# Mutating a minibinder against a DUF2147 protein

Our target was a DUF2147 domain-containing protein from Pseudomonadota. Its binding site combined strands, loops and a short helical stretch.

The target sequence: MKASLVFRRSGGSMMLFVMGLFFAVVTHAQQVAADEIIGTWEADDGSVKLEMYKAGSEFEARLLYGNQVVESDNVTFKPDTKNPNPALRSRLLKNIVFLSGLHWEDDQWTGGSLYDGSTGRTYTCKVTIKEGQMHLRGYLGISALGQTKVFHRAKG

The starting minibinder, 94 residues long: MKKSELKKKIREIIDEMQDEGLLDEEFDADEVVEAMLEKEDEIRENPDEFFEDQLEFADLDKKSPEQIKNFKKLLKELKKAMKEYYEDDYEDDE

This is the structural model for those sequences.
């Protein structure tokens, strides 16, 4: 009598139903957490302002301001003259998509490509958010040998 | 050398330095291997500049002089491995 009750009560239907509900809840929570990066951010030192947005399954950013990519008037954007692609060198650096390829994984956004128009160099980047501040880490190859810039949300 | 031999050599460099206490866990051997392969063409074109830039770019404010010395050792060993990887192909080039 006890053996038959144990086998029937703990059957896979109960476990599958519970696991299905748990999987759906976890998946939804992960999607909401990943969207936390969306918005307008300004570096605490005032050097960069960007708009982060969702692009398919990844995240991108367009450049709203950069102190190294504007003229001395602090308003007029410089052209992209250092770009490795000659076809892009005449474009202005205003509103370019300078950050792309970020994907959410293990409580951070990783695998991003960060283009710096002031040097023409591209870095790899990853992002974390801590206490409402965005930490953007750029590196040339090894992430432990990189730089982090801290951003706060901008009002607009 | 072959790509598989390069991966093994890079992993050994990281693992050995970590076993000696010279590098901490922020240096992930698999991540370093993939980074060297992703940057293969850039390294091949100018290895000295690439590896010098790694350290020059890095924010080392919270690192001790000993940690910085260990990073320089790591970069030197990685550069040597990458040069050995390329030289078998280029030393025969007239």
């Amino acid at each position: 009598m006890k053996a038959s009750l144990v086998f029937r009560r703990s059957g896979g239907s109960m476990m599958l139903f519970v696991m299905g509900l748990f999987f759906a809840v976890v998946t939804h929570a992960q999607q909401v957490a990943a969207d936390e990066i969306i918005g307008t951010w300004e570096a605490d030192d005032g050097s960069v302002k960007l708009e982060m947005y969702k692009a398919g399954s990844e995240f991108e950013a367009r450049l709203l301001y950069g102190n190294q990519v504007v003229e001395s008037d602090n308003v007029t954007f410089k052209p992209d003259t250092k770009n490795p692609n000659p076809a892009l060198r005449s474009r202005l650096l205003k509103n370019i998509v300078f950050l792309s390829g970020l994907h959410w994984e293990d409580d951070q956004w990783t695998g991003g490509s960060l283009y710096d128009g002031s040097t023409g160099r591209t870095y790899t980047c990853k992002v974390t958010i801590k206490e409402g501040q965005m930490h953007l880490r750029g590196y040339l190859g090894i992430s432990a040998l990189g730089q982090t810039k801290v951003f706060h949300r901008a009002k607009g | 050398m072959k790509k598989s031999e390069l991966k093994k050599k890079i992993r050994e460099i990281i693992d050995e330095m970590q076993d000696e206490g010279l590098l901490d866990e922020e240096f992930d051997a698999d991540e370093v291997v993939e980074a060297m392969l992703e940057k293969e063409d850039e390294i091949r074109e100018n290895p000295d500049e690439f590896f010098e830039d790694q350290l020059e770019f890095a924010d080392l404010d919270k690192k001790s002089p000993e940690q910085i010395k260990n990073f320089k050792k790591l970069l030197k060993e990685l550069k040597k491995a990458m040069k050995e990887y390329y030289e078998d192909d280029y030393e025969d080039d007239e």

On the target, a largely hydrophobic segment from Leu140 to Leu145 lay near Tyr123, Gln147 and two positive charges, Arg121 and Arg137. Every structure and every effect on binding described here was a computational prediction, not an experimental measurement.

## Step 1: Gln54Arg/Phe57Tyr

We began in binder helix 3. Gln54 touched target Leu140 and hydrogen-bonded to the backbone of Gly141 and Ile142, while Phe57 lay against target Tyr123, Gly138, Tyr139, Leu140, Gly146 and Gln147.

The calculation disfavored the pair. Arg54 bonded to the target's Leu140 backbone instead, and Tyr57 lost target Tyr139 and Leu140. Larger, more polar side chains may have fitted this surface poorly.

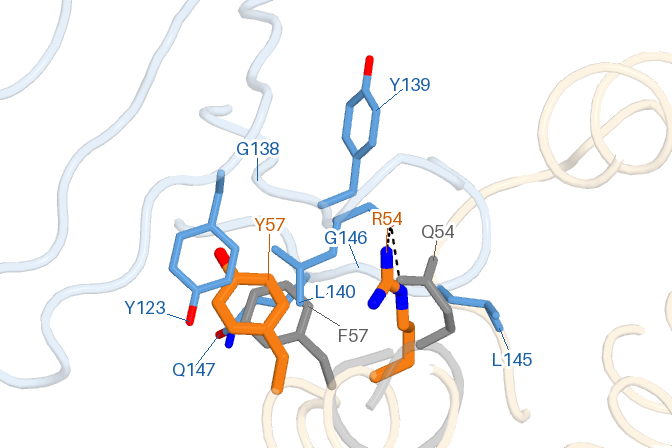
Gln54Arg/Phe57Tyr, with old side chains gray, new ones orange, and target residues including Tyr123 and Leu140 blue. These views use one predicted model apiece and draw its polar contacts as dashes; a bond that most other predictions lack is treated as absent in the text.

## Step 2: Glu26Met/Met36Phe

Binder Glu26, in a loop, rested on target Ala144, and Met36, in helix 2, met target Ile142.

This pair was favored and became the running best. Met26 made no lasting target contact, while Phe36 stayed on Ile142. A rigid ring may have covered that hydrophobic side chain better, though removing the glutamate could also have helped.

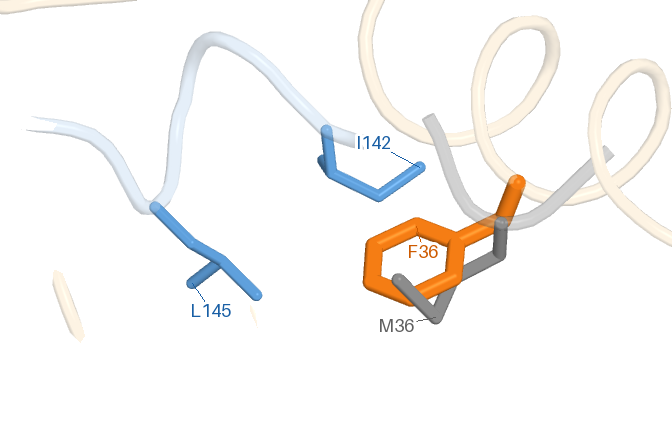
Met36Phe in an overlay of the two binders, beside target Ile142 and Leu145.

## Step 3: Lys39Phe/Glu56Lys

In binder helix 2, Lys39 lay across target Gly141 and Ile142. In helix 3, Glu56 formed a salt bridge with target Arg121.

The calculation strongly disfavored the variant and could not place it reliably. A lysine facing Arg121 would replace attraction with repulsion, a plausible cause, although Phe39 may have contributed.

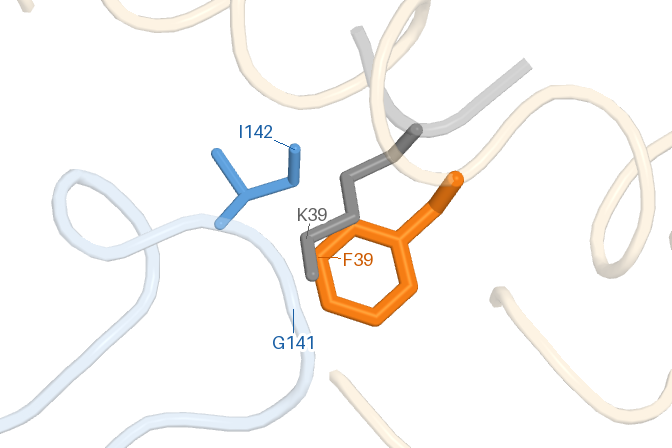
Lys39Phe superimposed on the earlier pose, near target Gly141 and Ile142.

## Step 4: Phe27Ser/Phe57Pro

Next, two binder rings were replaced: loop residue Phe27, which touched target Arg137, Ser143 and Ala144, and Phe57, on the patch around target Tyr123.

These mutations were heavily disfavored, leaving no trustworthy binding geometry. Both removed substantial nonpolar surface, and proline, which lacks a backbone amide hydrogen, may also have distorted helix 3.

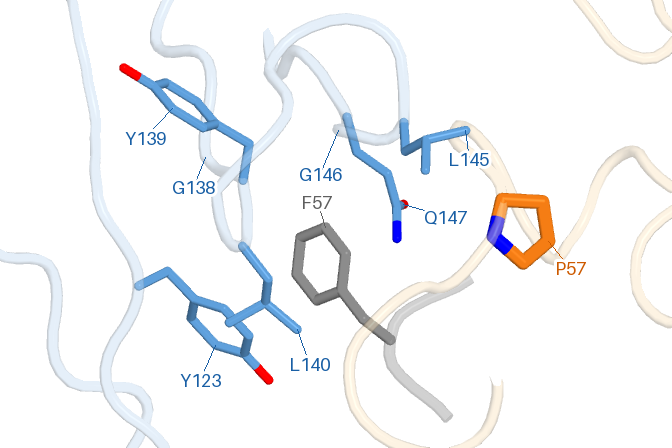
Phe57Pro superimposed on the earlier pose, near target Tyr123, Leu140 and Gln147.

## Step 5: Lys39Gln/Glu56Pro

Here the mutations again fell on binder Lys39, over target Gly141 and Ile142, and Glu56, the partner of target Arg121.

The result was disfavored. Gln39 kept only Gly141, and Pro56 merely grazed the target. Binder Met17 reached target Leu145, but Phe57 lost its backbone hydrogen bond to target Gln147. Proline probably unsettled the helix besides removing the salt bridge.

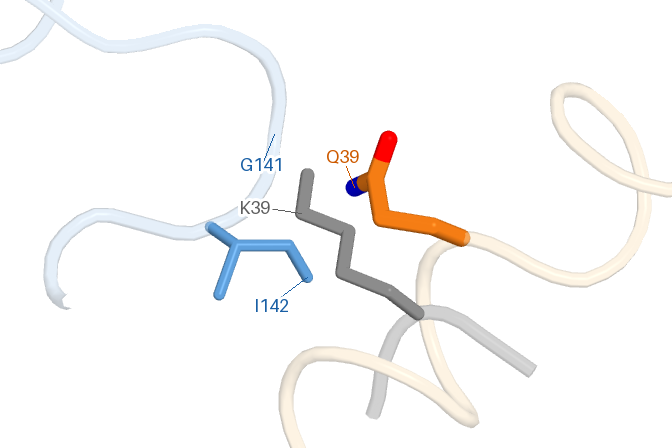
Lys39Gln beside target Gly141 and Ile142.

## Step 6: Phe27Gln/Phe57His

Polar side chains replaced binder Phe27, which lay against target Arg137, Ser143 and Ala144, and Phe57, next to target Tyr123.

The calculation disfavored this by a wide margin. Gln27 retained only Ala144. His57 kept much of the old packing and added hydrogen bonds to the target backbone at Gly138 and Gln147. Those bonds apparently could not offset the loss of two hydrophobic rings, perhaps because polar groups are costly to strip of water.

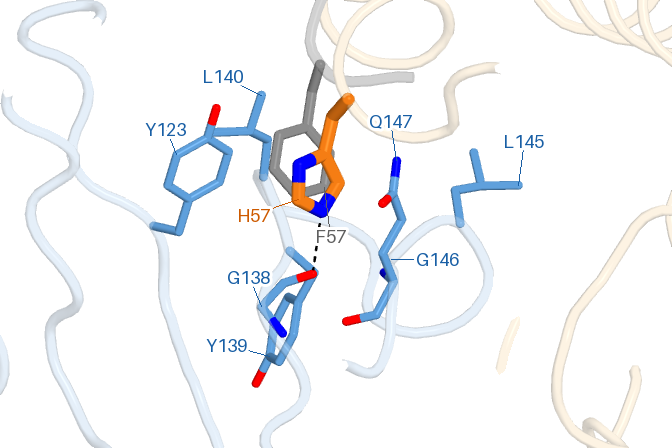
Phe57His among target Tyr123, Gly138 and Gln147.

## Step 7: Glu25Asp/Phe57Pro

Binder loop residue Glu25 formed a salt bridge with target Arg137 and a hydrogen bond with target Thr148. Phe57 still covered the target's Tyr123 patch.

The pair was strongly disfavored, with no dependable complex to inspect. Aspartate kept the charge with less reach, but its effect could not be separated from that of proline, a likely culprit shared with step 4.

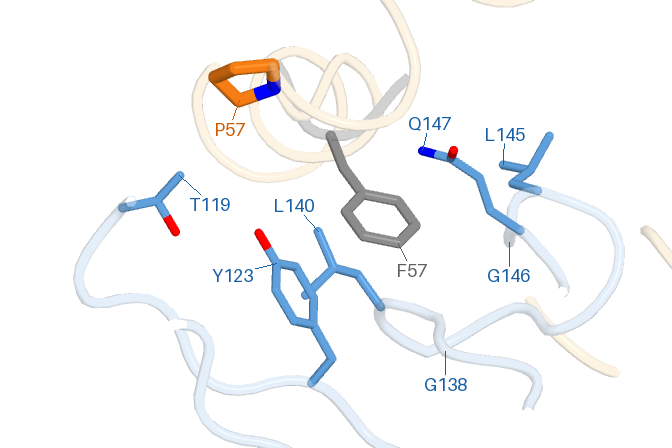
Phe57Pro overlaid on the earlier pose, with target Thr119, Tyr123 and Gln147.

## Step 8: Gln54Met/Glu56Trp

In the running best, Gln54 hydrogen-bonded to the backbone of target Leu140 and touched Leu145, while binder Glu56 paired with target Arg121.

The calculation sharply disfavored the exchange. Met54 nestled against target Ile142 and Leu145, and Trp56 against target Thr119. Binder Met17 and Phe36 also gained contact with Leu145. The added packing seemingly did not repay the lost hydrogen bond and salt bridge.

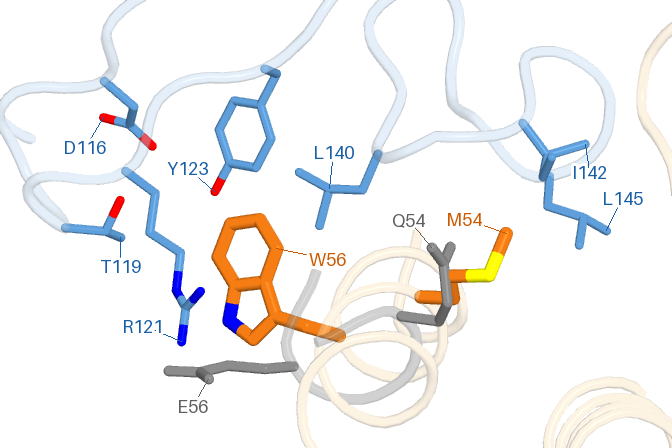
Gln54Met/Glu56Trp near target Thr119, Arg121, Leu140 and Leu145.

## Step 9: Glu25Leu/Val32Met

Binder Glu25 held target Arg137 and Thr148, and Val32, in helix 2, sat against target Ala144.

This variant was heavily disfavored, and its placement was uncertain. Leucine could make neither of glutamate's polar interactions, and the longer methionine may have crowded Ala144.

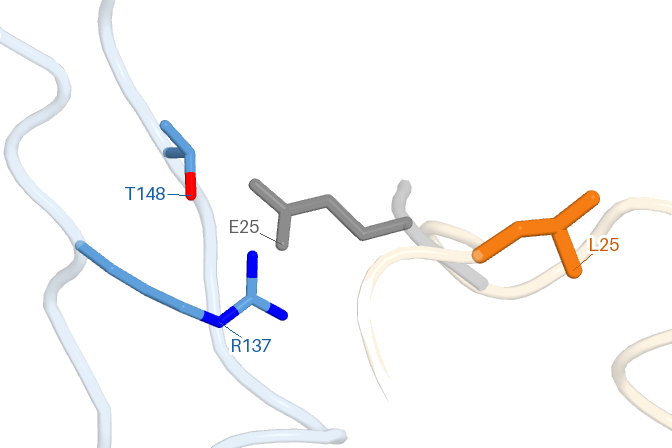
Glu25Leu overlaid on the earlier pose, beside target Arg137 and Thr148.

## Step 10: Asp59Asn/Asp61Ser

Asp59, in binder helix 3, only brushed target Gln147. Asp61, in the following loop, had no stable partner on the target.

The calculation favored these mutations, and both joined the running best. Asn59 made no persistent contact, but Ser61 met Gln147 and binder Leu60 reached target Thr119. Shedding two charges that formed no salt bridge with the target may have let this segment settle closer.

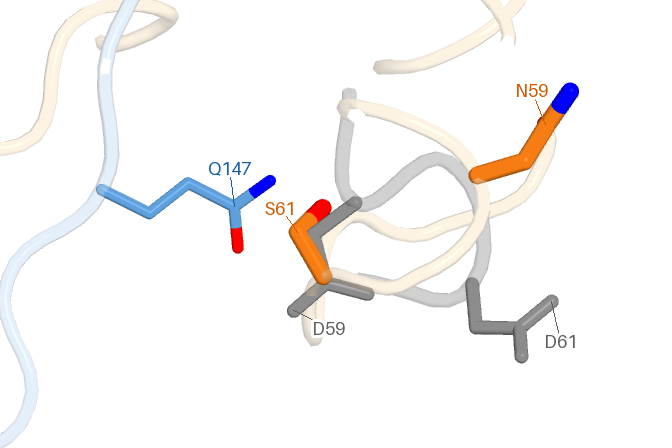
Asp59Asn/Asp61Ser near target Gln147.

## Step 11: Met17Leu/Ser61Gln

Met17 reached from binder helix 1 to target Leu145, and the new Ser61 touched target Gln147.

Replacing them was strongly disfavored. Both contacts disappeared, and binder Phe71 also left Leu145, although Phe57 gained target Leu140. Branched leucine may have lacked methionine's reach, while glutamine may have been too long for serine's place.

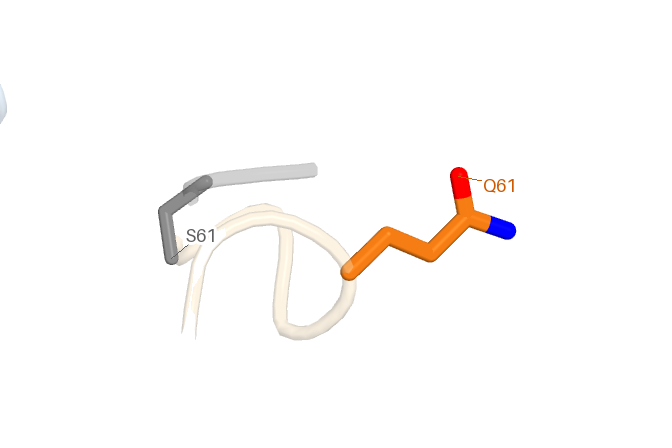
Ser61Gln in an overlay of the two binders, with no target residue near enough to draw.

## Step 12: Glu25His/Gln54Met

This step changed two polar links: binder Glu25 to target Arg137 and Thr148, and binder Gln54 to the target's Leu140 backbone.

The calculation greatly disfavored the combination. His25 scarcely reached Arg137, and Met54 again lay on target Ile142 and Leu145. Binder Phe27 lost Arg137 and Ser61 lost target Gln147, suggesting that the polar links had helped position other contacts.

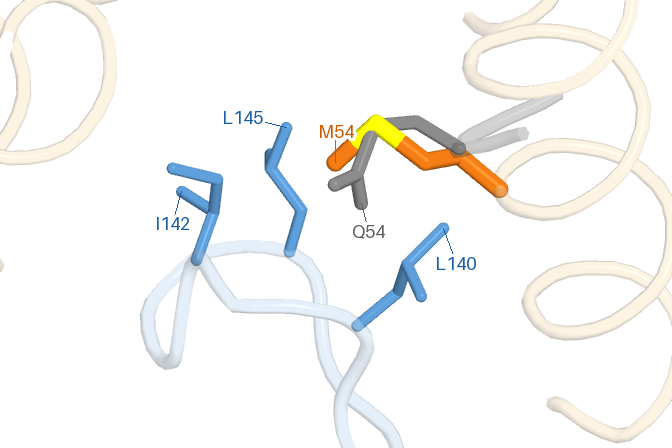
Gln54Met beside target Leu140, Ile142 and Leu145.

## Step 13: Glu25Leu/Ala58Ile

Binder Glu25, partner of target Arg137 and Thr148, was now mutated with Ala58, a helix 3 residue that skimmed target Gln147.

The variant was strongly disfavored. Leu25 still leaned on Arg137, Ile58 remained marginal, and binder Phe57 gained target Tyr139 and Leu140. The missing salt bridge and hydrogen bond offered the simplest explanation.

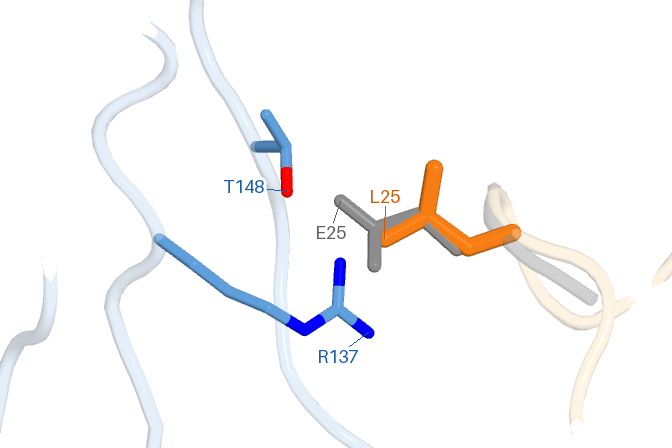
Glu25Leu next to target Arg137 and Thr148.

## Step 14: Lys39Ile/Leu75Lys

Binder Lys39 covered target Gly141 and Ile142, while Leu75, in helix 4, lightly touched target Leu145.

The calculation disfavored this pair. Ile39 kept both contacts, and Lys75 held none. New interactions appeared, including binder Phe51 with Leu145, but binder Asp24 and Phe57 lost their hydrogen bonds to target Thr148 and Gln147, respectively. A charge at position 75 may have shifted the binder's helices.

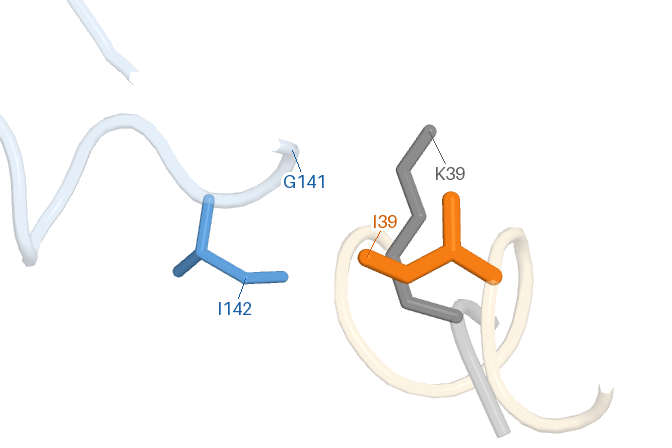
Lys39Ile against target Gly141 and Ile142.

## Step 15: Ala35Glu/Lys39Thr

In binder helix 2, Ala35 just reached target Ile142, one turn from Lys39 on target Gly141 and Ile142.

The pair was neither favored nor disfavored, so the running best stood. Glu35 lay against Ile142 and hydrogen-bonded to target Ser143, Thr39 preserved lysine's contacts, and binder Phe50 met Ile142. The extra contacts brought no clear predicted gain, for reasons the structure left open.

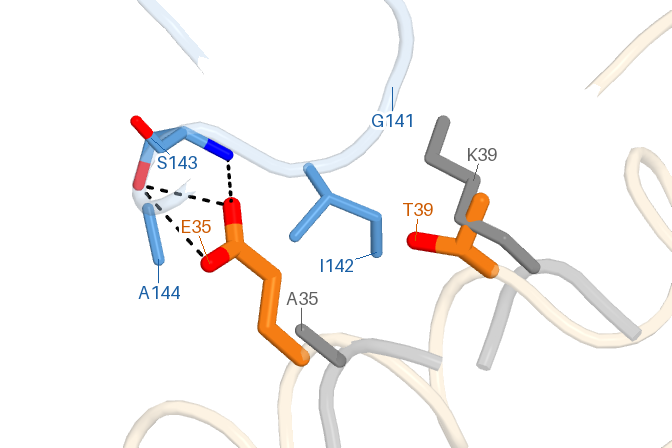
Ala35Glu/Lys39Thr along target Gly141, Ile142, Ser143 and Ala144.

## The final design and what the target wanted

The overall best carried Glu26Met/Met36Phe/Asp59Asn/Asp61Ser. The calculation strongly favored it over the start and predicted its interface with confidence.

Its sequence: MKKSELKKKIREIIDEMQDEGLLDEMFDADEVVEAFLEKEDEIRENPDEFFEDQLEFANLSKKSPEQIKNFKKLLKELKKAMKEYYEDDYEDDE

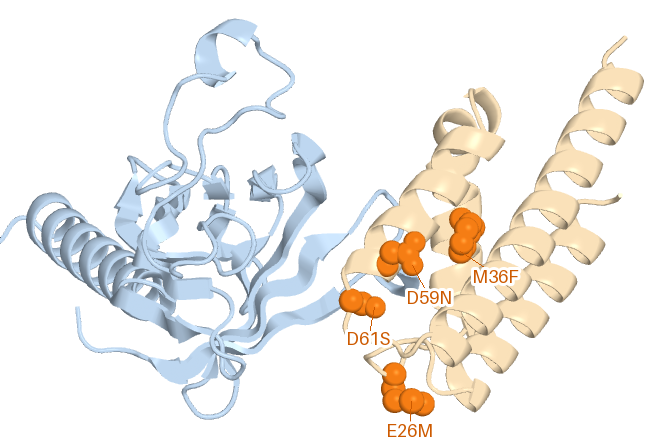
The final complex, with the target pale blue, the binder pale orange and the mutated side chains as orange spheres.

The predictions favored hydrophobic cover for the target's Ile142 to Leu145 stretch, supplied by binder Met17, Phe27, Val32, Phe36 and Phe71, with Phe57 against target Tyr123. Around these sat polar partners: binder Asp24 and Glu25 for target Arg137 and Thr148, binder Asp53 and Glu56 for target Arg121, binder Lys62 for target Asp45, and binder Gln54 for the target's Leu140 backbone. Small neutral residues were favored together at binder positions 59 and 61.

Because mutations came in pairs, individual roles remained inferences. Still, the predictions argued against proline in helix 3, polar replacements for Phe27 and Phe57, and, repeatedly, trading the polar links of Glu25, Gln54 or Glu56 for hydrophobic bulk.